The target was a DUF91 domain-containing protein from Archaea.

Target sequence: MNREKELLYRFIATKRIRGKWMREVPINRLNGKDPWENCLGFRIDAVCIALDGTLWLIEVKRELTRELLGQILTDSYLVHSKHRKAVIVDEVDQQMEEIFRHFDIEVFEV

Starting nanobody, numbered sequentially along the chain: EVQLVESGGGVVQPGGSLRLSCVASRIDISGLPMAWYRQTPGNQRDWLATILGRDMTVYADSVKGRFTVSRDNAKNTVYLQMNSLRPEDTALYYCRDQDNEYWGQGTLVTVSS

Structure prediction before any mutation:
């Protein structure tokens, strides 16, 4: 049982972001490139094309960490389309949440 | 200077099909999020479908299964294939570049018996 997959599906069930959800999305696919052009090999845990047209880049972890921050900011830098950033966690440290929100990253506790 | 030009609208009987085209000029829309909207008089524009990246698509419930969005990057064009058309699909149809917020002028679709 993948715990991060469980967290993602619990969040989707809340319907706080409605749209088409996809897991393990290669960044080159989001950028309209062929699969062989993904030189860095990065994948995003989840992506949602919301009903209002907003692209969401989403990383899922148990808790907020510096590594998670680096991951979502790297994803965001590499994606060419305009988008919003979010992380889904099951535990929130308030100081870490302030840091994530400073970088315009939504924090969703499930 | 950037232009999105829709075409392919017309008059069709219920149950018929139409294919709309949106050709972009002075902007490369390859891979960009492109969307289709429609509008009836006195109402807001309703989102219908978006194509993002290589092949990721999403549809409004009202058109899912009947409409298909696609793109031809070589022609800098996005398409909306409309099947099983209904009278309530009568509207002015717009192509939109979601990131840069450009709109086309629209193409009129009339579904009438």
């Amino acid at each position: 049982m993948n715990r991060e997959k469980e967290l993602l599906y619990r969040f989707i069930a809340t319907k706080r972001i409605r749209g088409k959800w996809m897991r393990e999305v290669p960044i080159n696919r989001l950028n309209g490139k062929d699969p062989w052009e993904n030189c860095l090999g990065f994948r995003i845990d989840a992506v949602c094309i919301a009903l209002d047209g907003t692209l969401w880049l989403i990383e899922v972890k148990r808790e907020l960490t510096r590594e998670l921050l680096g991951q979502i900011l790297t994803d965001s830098y590499l994606v060419h389309s305009k988008h919003r950033k979010a992380v889904i966690v099951d535990e929130v440290d308030q100081q870490m949440e302030e840091i994530f929100r400073h970088f315009d990253i939504e924090v969703f506790e499930v | 200077e950037v232009q999105l030009v829709e075409s392919g609208g017309g008059v069709v009987q219920p149950g018929g099909s139409l294919r709309l085209s949106c050709v972009a000029s002075r902007i490369d829309i390859s891979g960009l999020p492109m969307a289709w909207y429609r509008q009836t008089p006195g109402n807001q524009r309703d989102w219908l479908a978006t194509i993002l990246g290589r092949d990721m698509t999403v549809y409004a419930d009202s058109v899912k299964g009947r409409f298909t969005v696609s793109r031809d990057n070589a022609k800098n064009t996005v398409y909306l294939q409309m099947n099983s058309l209904r009278p309530e699909d009568t509207a002015l149809y717009y192509c939109r570049d979601q990131d840069n917020e450009y709109w086309g002028q629209g193409t009129l679709v009339t579904v009438s018996s």

All structures and the effects of all swaps were predicted computationally, not measured.

## Candidate 1: L52E+D55E+D99Q

L52E+D55E+D99Q, spanning CDR2 and CDR3, was predicted to bind far worse than the start. Originally, binder L52 lay against target I49 and L55, binder D55 formed a salt bridge with target R29, and binder D99 hydrogen-bonded to target K82. The candidate could not be placed reliably. A charge facing hydrophobic side chains was a plausible cost, although the swaps were not tested separately.

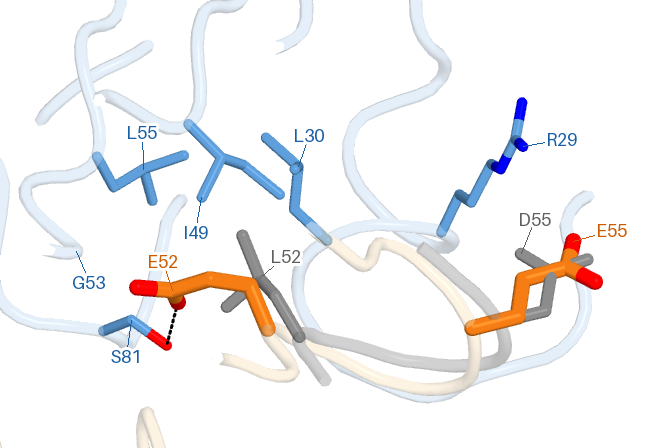
L52E and D55E near target R29, I49 and L55, with old side chains in gray, new ones in orange and target residues in blue. Dashes in these pictures mark polar contacts in a single prediction; the text goes by what most predictions agree on, which may be fewer bonds.

## Candidate 2: E101Y

The CDR3 swap E101Y underperformed the start in silico. The glutamate had no consistent target contact, and the binding geometry with tyrosine was uncertain, so contacts did not explain the loss.

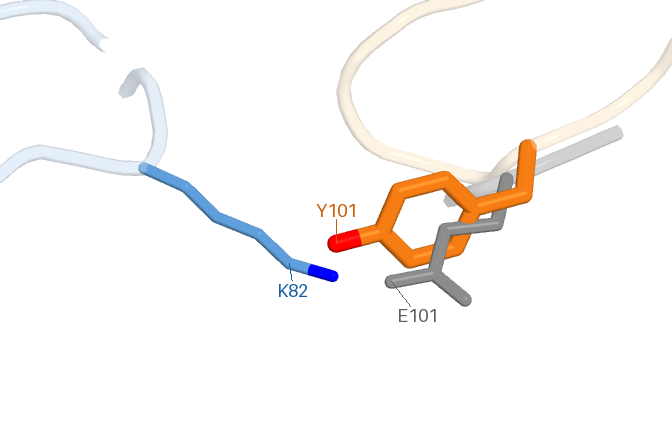
E101Y with target K82.

## Candidate 3: L52F

With L52F alone, predicted affinity fell. Phenylalanine kept the hydrophobic character that suited target I49 and L55, but no dependable complex emerged. The larger, stiffer ring may have fitted poorly in the starting arrangement.

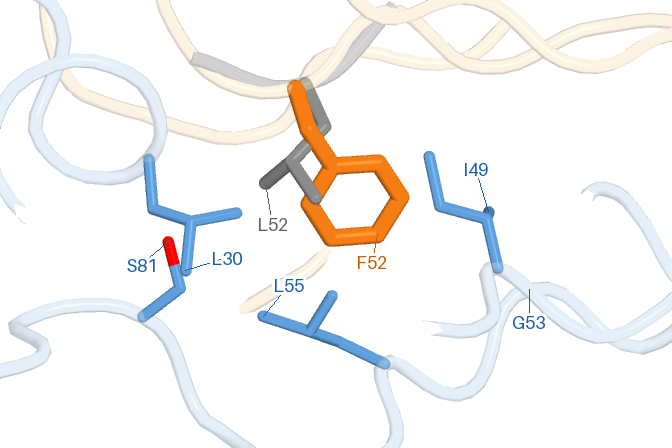
L52F near target L30, I49 and L55.

## Candidate 4: G53A

G53A in CDR2 lowered predicted affinity sharply. The binder's glycine had only grazed target R29, L30 and G32, yet adding a methyl group left the docking uncertain. The loop may have needed either the clearance or the backbone angles that glycine allows.

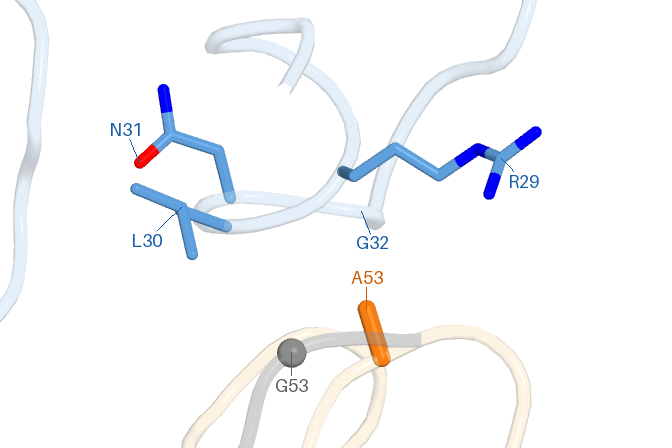
G53A beside target R29, L30, N31 and G32.

## Candidate 5: R54P

R54P, also in CDR2, underperformed the start by a wide margin in silico. The arginine had hydrogen-bonded to the backbone of target R29 and K33 and rested against target R29, G32 and P35. Proline removed a positive charge close to target R29, but it also lacks a backbone NH and restricts loop shape. Those costs may have dominated, though no trustworthy placement was available to show it.

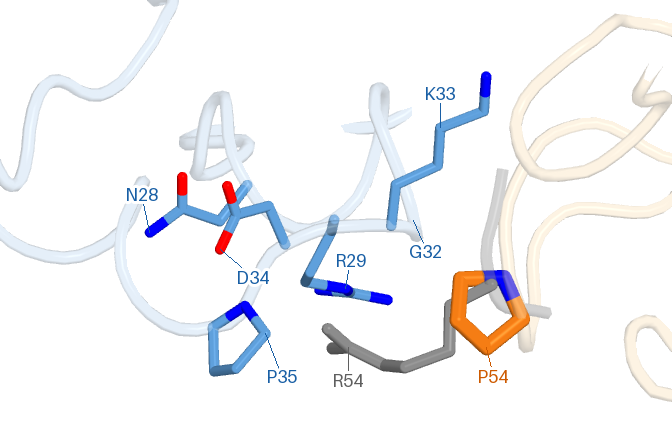
R54P with target R29, G32, K33 and P35.

## Candidate 6: L52W+G53Y+D99E

Predicted binding was far worse with L52W+G53Y+D99E, and the new contacts could not be assigned. Two large rings replaced a leucine facing target I49 and L55 and a glycine skirting target R29, L30 and G32, which probably crowded CDR2. The longer acid at binder position 99 could also have disturbed the hydrogen bonds to target K82.

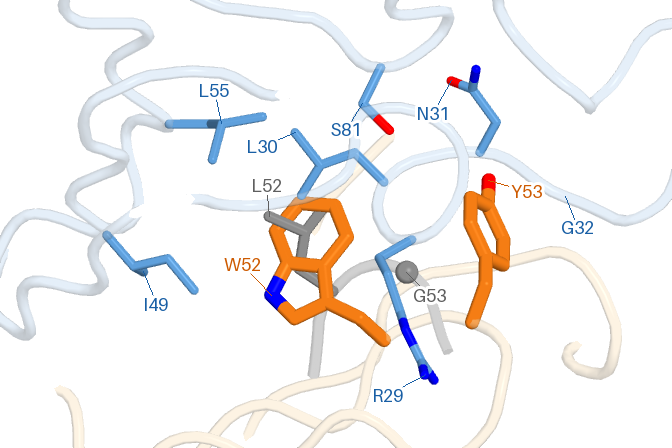
L52W and G53Y near target R29, L30, G32, I49 and L55.

## Candidate 7: D55E+V58P+D99E

D55E+V58P+D99E brought a large fall in predicted affinity, leaving the start as the best design so far. Both acids kept their charge but grew longer, possibly spoiling their alignment with target R29 and K82. Proline replaced a CDR2 valine that had leaned on target K20 and I49, and may have distorted the backbone. The complex was too uncertain to distinguish these explanations.

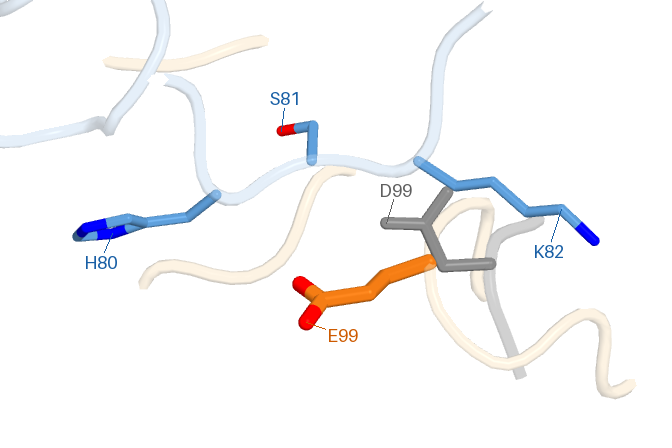
D99E with target H80, S81 and K82.

## Candidate 8: L52F+Q98M+D99T

L52F+Q98M+D99T greatly outperformed the start in silico and became the best design so far, so all three swaps were carried forward.

The nanobody shifted on the target. In CDR2, F52 reached target L30 as well as I49 and L55. In CDR3, Q98 had only brushed target D52 and G53, whereas M98 made a hydrogen bond between its own backbone and that of target K82. Binder T99 gave up the aspartate's bonds to that lysine and kept only light contact.

The framework also engaged more: binder Y37 hydrogen-bonded to the backbone of target D52, and binder W47 gained packing against target I49 and D52. Binder R54 lost its contacts with target R29, including the close approach of like charges. Since L52F alone had been unfavorable, the CDR3 swaps may have allowed an arrangement that accommodated the ring.

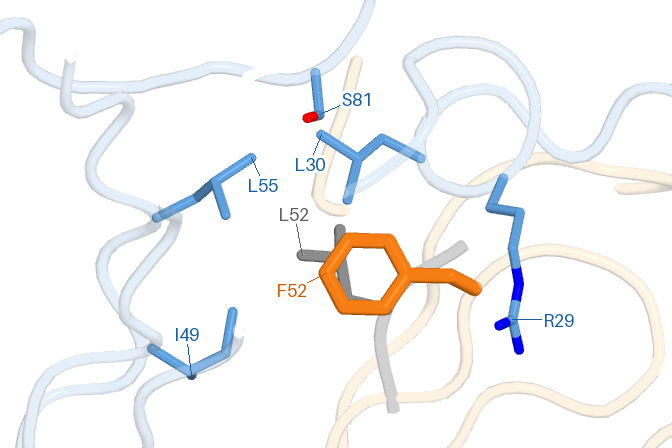
L52F among target L30, I49 and L55.

## Candidate 9: F52L

The reversion F52L was predicted to bind far worse than the best design so far. Leucine touched target M22 and L30 but no longer I49 or L55. The hydrogen bonds from binder Y37 and M98 disappeared, as did a salt bridge between binder D61 and target K20. This single swap showed that phenylalanine mattered in the new background, perhaps by keeping the wider interface in register.

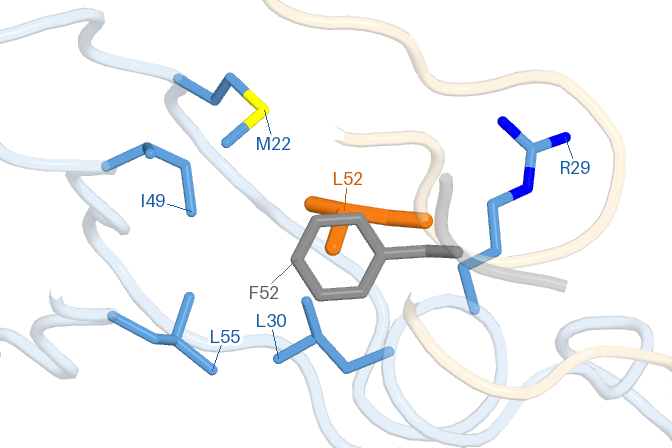
F52L with target M22, L30, I49 and L55.

## Candidate 10: T99I

Predicted affinity dropped steeply with T99I in CDR3. Threonine had sat lightly beside target H80, S81 and K82, while isoleucine pressed against H80, and binder Y37 and W47 gained packing elsewhere. The added contacts did not explain the loss, although a small polar side chain may have suited this polar loop better.

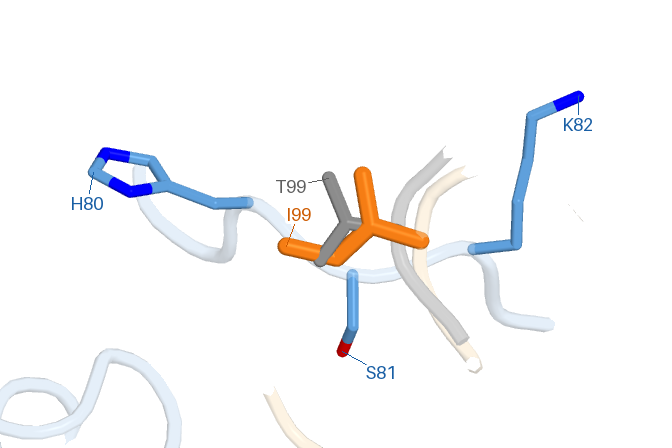
T99I beside target H80, S81 and K82.

## Candidate 11: F52Y

F52Y strongly underperformed the best design so far in silico. Tyrosine kept contact with target L30 and I49 but lost L55. Its hydroxyl gained no hydrogen bond to the target and was probably costly to fit into a hydrophobic patch.

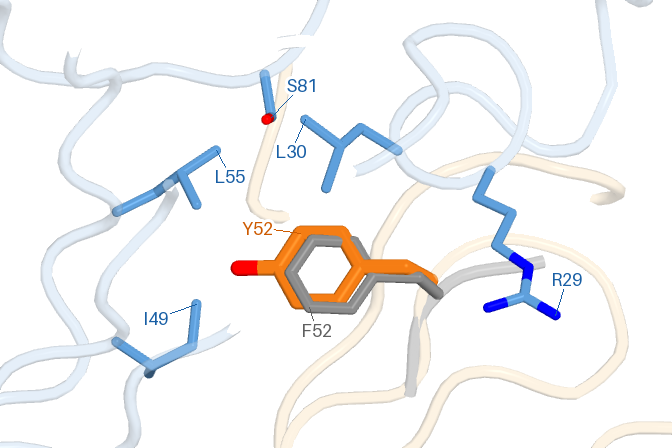
F52Y facing target L30, I49 and L55.

## Candidate 12: P33N+F52L+E101I

P33N+F52L+E101I, one swap in each CDR, was predicted to bind much worse. Binder N33 kept the proline's packing against target S81 and added a hydrogen bond. Binder L52 still met target L30, I49 and L55, and binder I101 lay against target K82 as the glutamate had in this background. However, the salt bridge from binder D61 to target K20 was lost. F52L was the likeliest cause, having been very unfavorable alone.

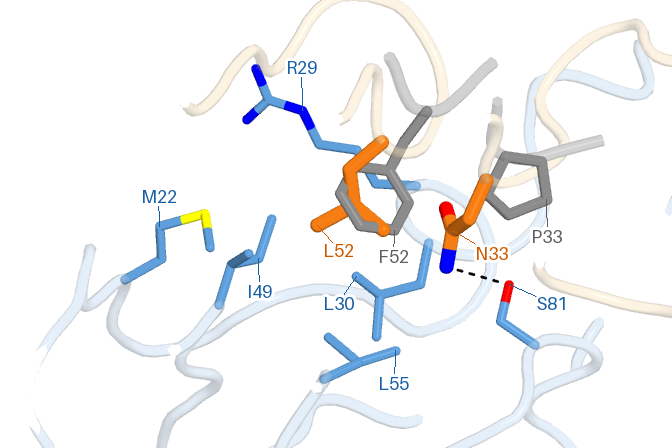
F52L and P33N near target L30, I49, L55 and S81.

## Candidate 13: P33T+G53S+E101D

With P33T+G53S+E101D, predicted affinity fell. Binder T33 traded packing against target S81 for a hydrogen bond, binder S53 bonded to the backbone of target N31, and binder D101 added a salt bridge to target K82. These gains did not account for the result. New polar contacts must repay the cost of shedding water, and losing the binder's G53 may have hurt, as it had in candidate 4.

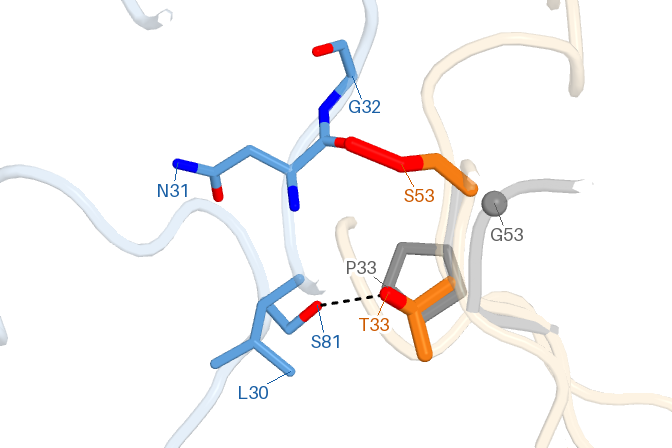
G53S and P33T with target N31, G32 and S81.

## Candidate 14: G31L

G31L in CDR1 left predicted affinity about the same and was not kept. Glycine had skimmed target N31 and G32, and leucine settled against G32. The added contact apparently lay too near the edge of the interface to matter.

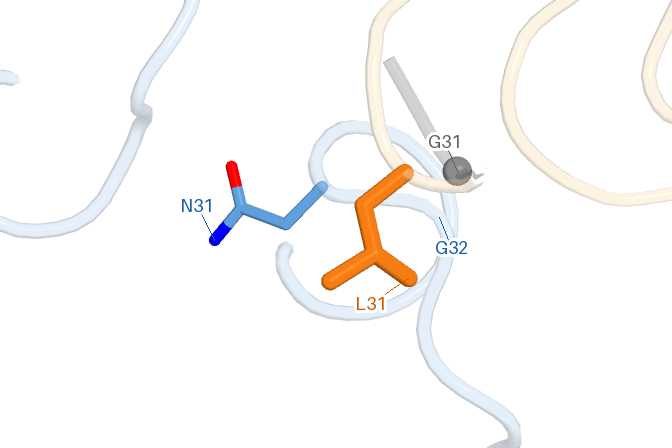
G31L beside target N31 and G32.

## Candidate 15: G31H+F52W+T99H

G31H+F52W+T99H underperformed heavily in silico. Binder H31 remained marginal, while binder H99 hydrogen-bonded to the backbone of target H80 and lay against target S81. Binder W52 kept target I49 and L55 but lost L30. The binder also lost the Y37 hydrogen bond and some packing from W47 and V58. An oversized ring at position 52 could have displaced these residues, but its effect was not isolated.

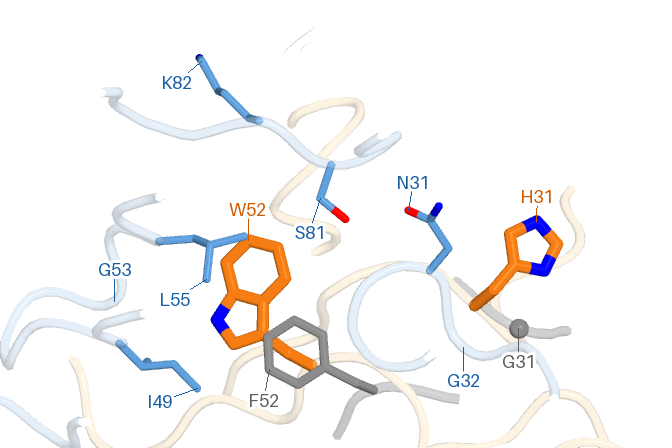
F52W and G31H with target N31, G32, I49 and L55.

## Candidate 16: M56F

M56F in CDR2 was predicted to bind better and joined the best design so far. Methionine had contacted target M22, R29 and L30, whereas phenylalanine contacted only M22 and R29. The gain may have reflected a better fit, since a flat ring can rest against methionine and arginine while giving up less flexibility on binding.

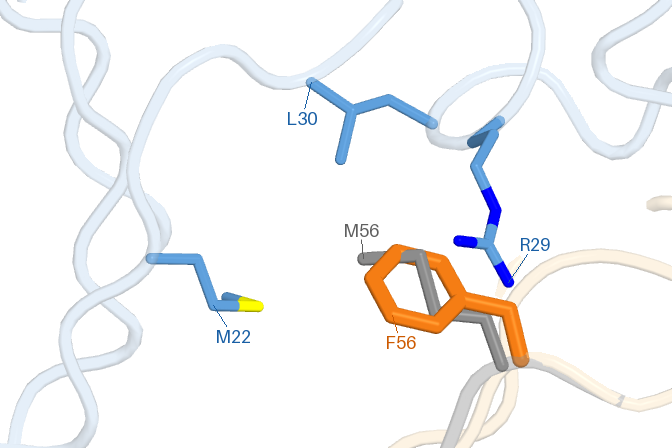
M56F with target M22, R29 and L30.

## Candidate 17: F52Y

F52Y, now alongside binder F56, lowered predicted affinity. Both rings touched target L30 and I49, but with tyrosine the backbone hydrogen bond between binder M98 and target K82 was lost. Making room for the hydroxyl may have nudged CDR3 out of position.

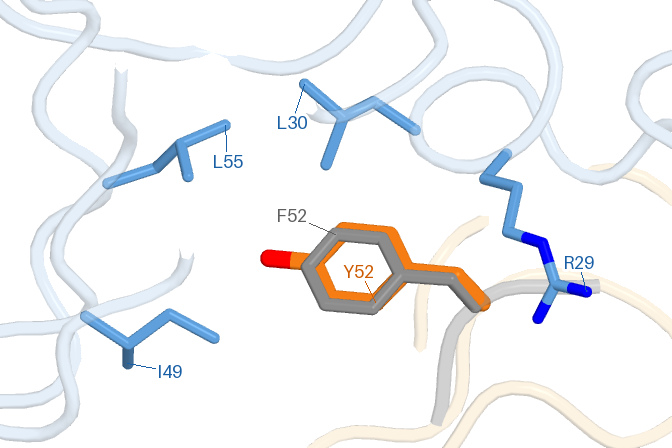
F52Y near target R29, L30, I49 and L55.

## Candidate 18: G31N

In silico, G31N roughly matched the best design so far and was not retained. Asparagine made the same glancing contact with target N31 and G32 as glycine. Together with G31L, this suggested a tolerant CDR1 position that contributed little.

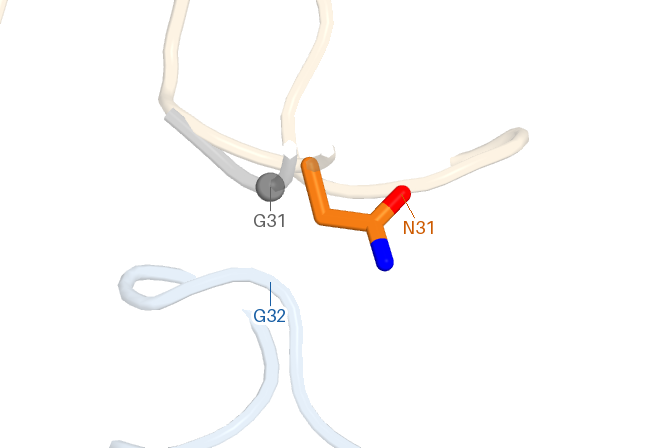
G31N next to target G32.

## Candidate 19: E101Y

Predicted affinity rose with E101Y, and the swap was kept. In the preceding design, the glutamate had both packed against target K82 and formed a salt bridge with it. Tyrosine retained only the packing, perhaps favorably because an aromatic face suits lysine's long hydrocarbon stem and charged tip. The same swap had been unfavorable at the start, when position 101 lacked a steady partner, so its benefit probably depended on the rearranged interface.

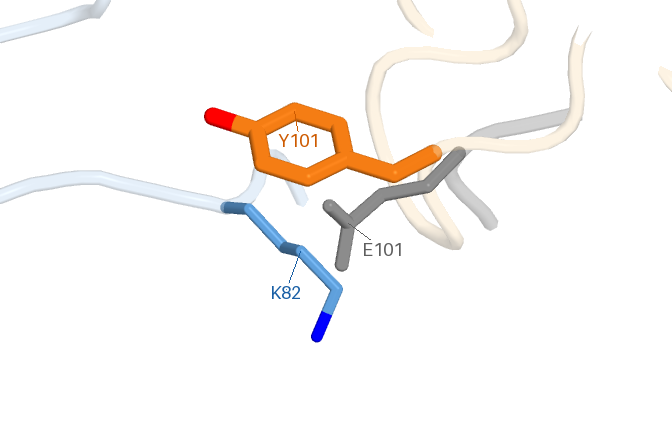
E101Y alongside target K82.

## The best design overall

Candidate 19, carrying L52F+M56F+Q98M+D99T+E101Y, was the best overall. It had a confidently modelled interface and was predicted to bind far better than the start.

Final sequence: EVQLVESGGGVVQPGGSLRLSCVASRIDISGLPMAWYRQTPGNQRDWLATIFGRDFTVYADSVKGRFTVSRDNAKNTVYLQMNSLRPEDTALYYCRDMTNYYWGQGTLVTVSS

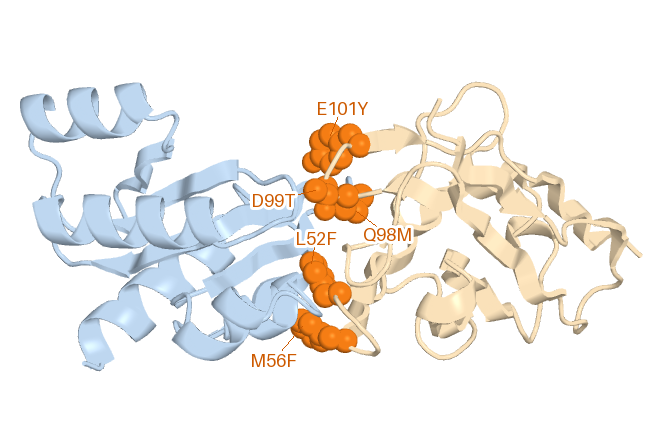
The final complex, with the target in pale blue, the binder in pale orange and side chains that differ from the start as orange spheres.

## What the predictions favored

The predictions favored a hydrophobic CDR2 face, with binder F52 on target L30, I49 and L55, binder F56 on target M22 and R29, and binder V58 on target K20, M22 and I49. The framework extended this surface through W47 packing, the Y37 hydrogen bond to the backbone of target D52, and the D61 salt bridge to target K20, although none of these three was varied.

Along the target's H80 to K82 loop, the favored binder combined backbone hydrogen bonds from M98, a small polar T99 and an aromatic Y101, with P33 resting on target S81. The role of the methionine side chain itself was never isolated. Binder position 31 tolerated leucine or asparagine without benefit.

In this arrangement, the predictions disfavored leucine or tyrosine at binder position 52 and isoleucine at 99. Every candidate that put tryptophan or glutamate at 52, replaced the binder's G53 or introduced proline into CDR2 also lost predicted affinity, though many carried other swaps too. Extra hydrogen bonds and salt bridges were a poor guide to improvement. Context mattered greatly: L52F and E101Y each underperformed in silico on the starting nanobody, yet both were favored once the interface had shifted.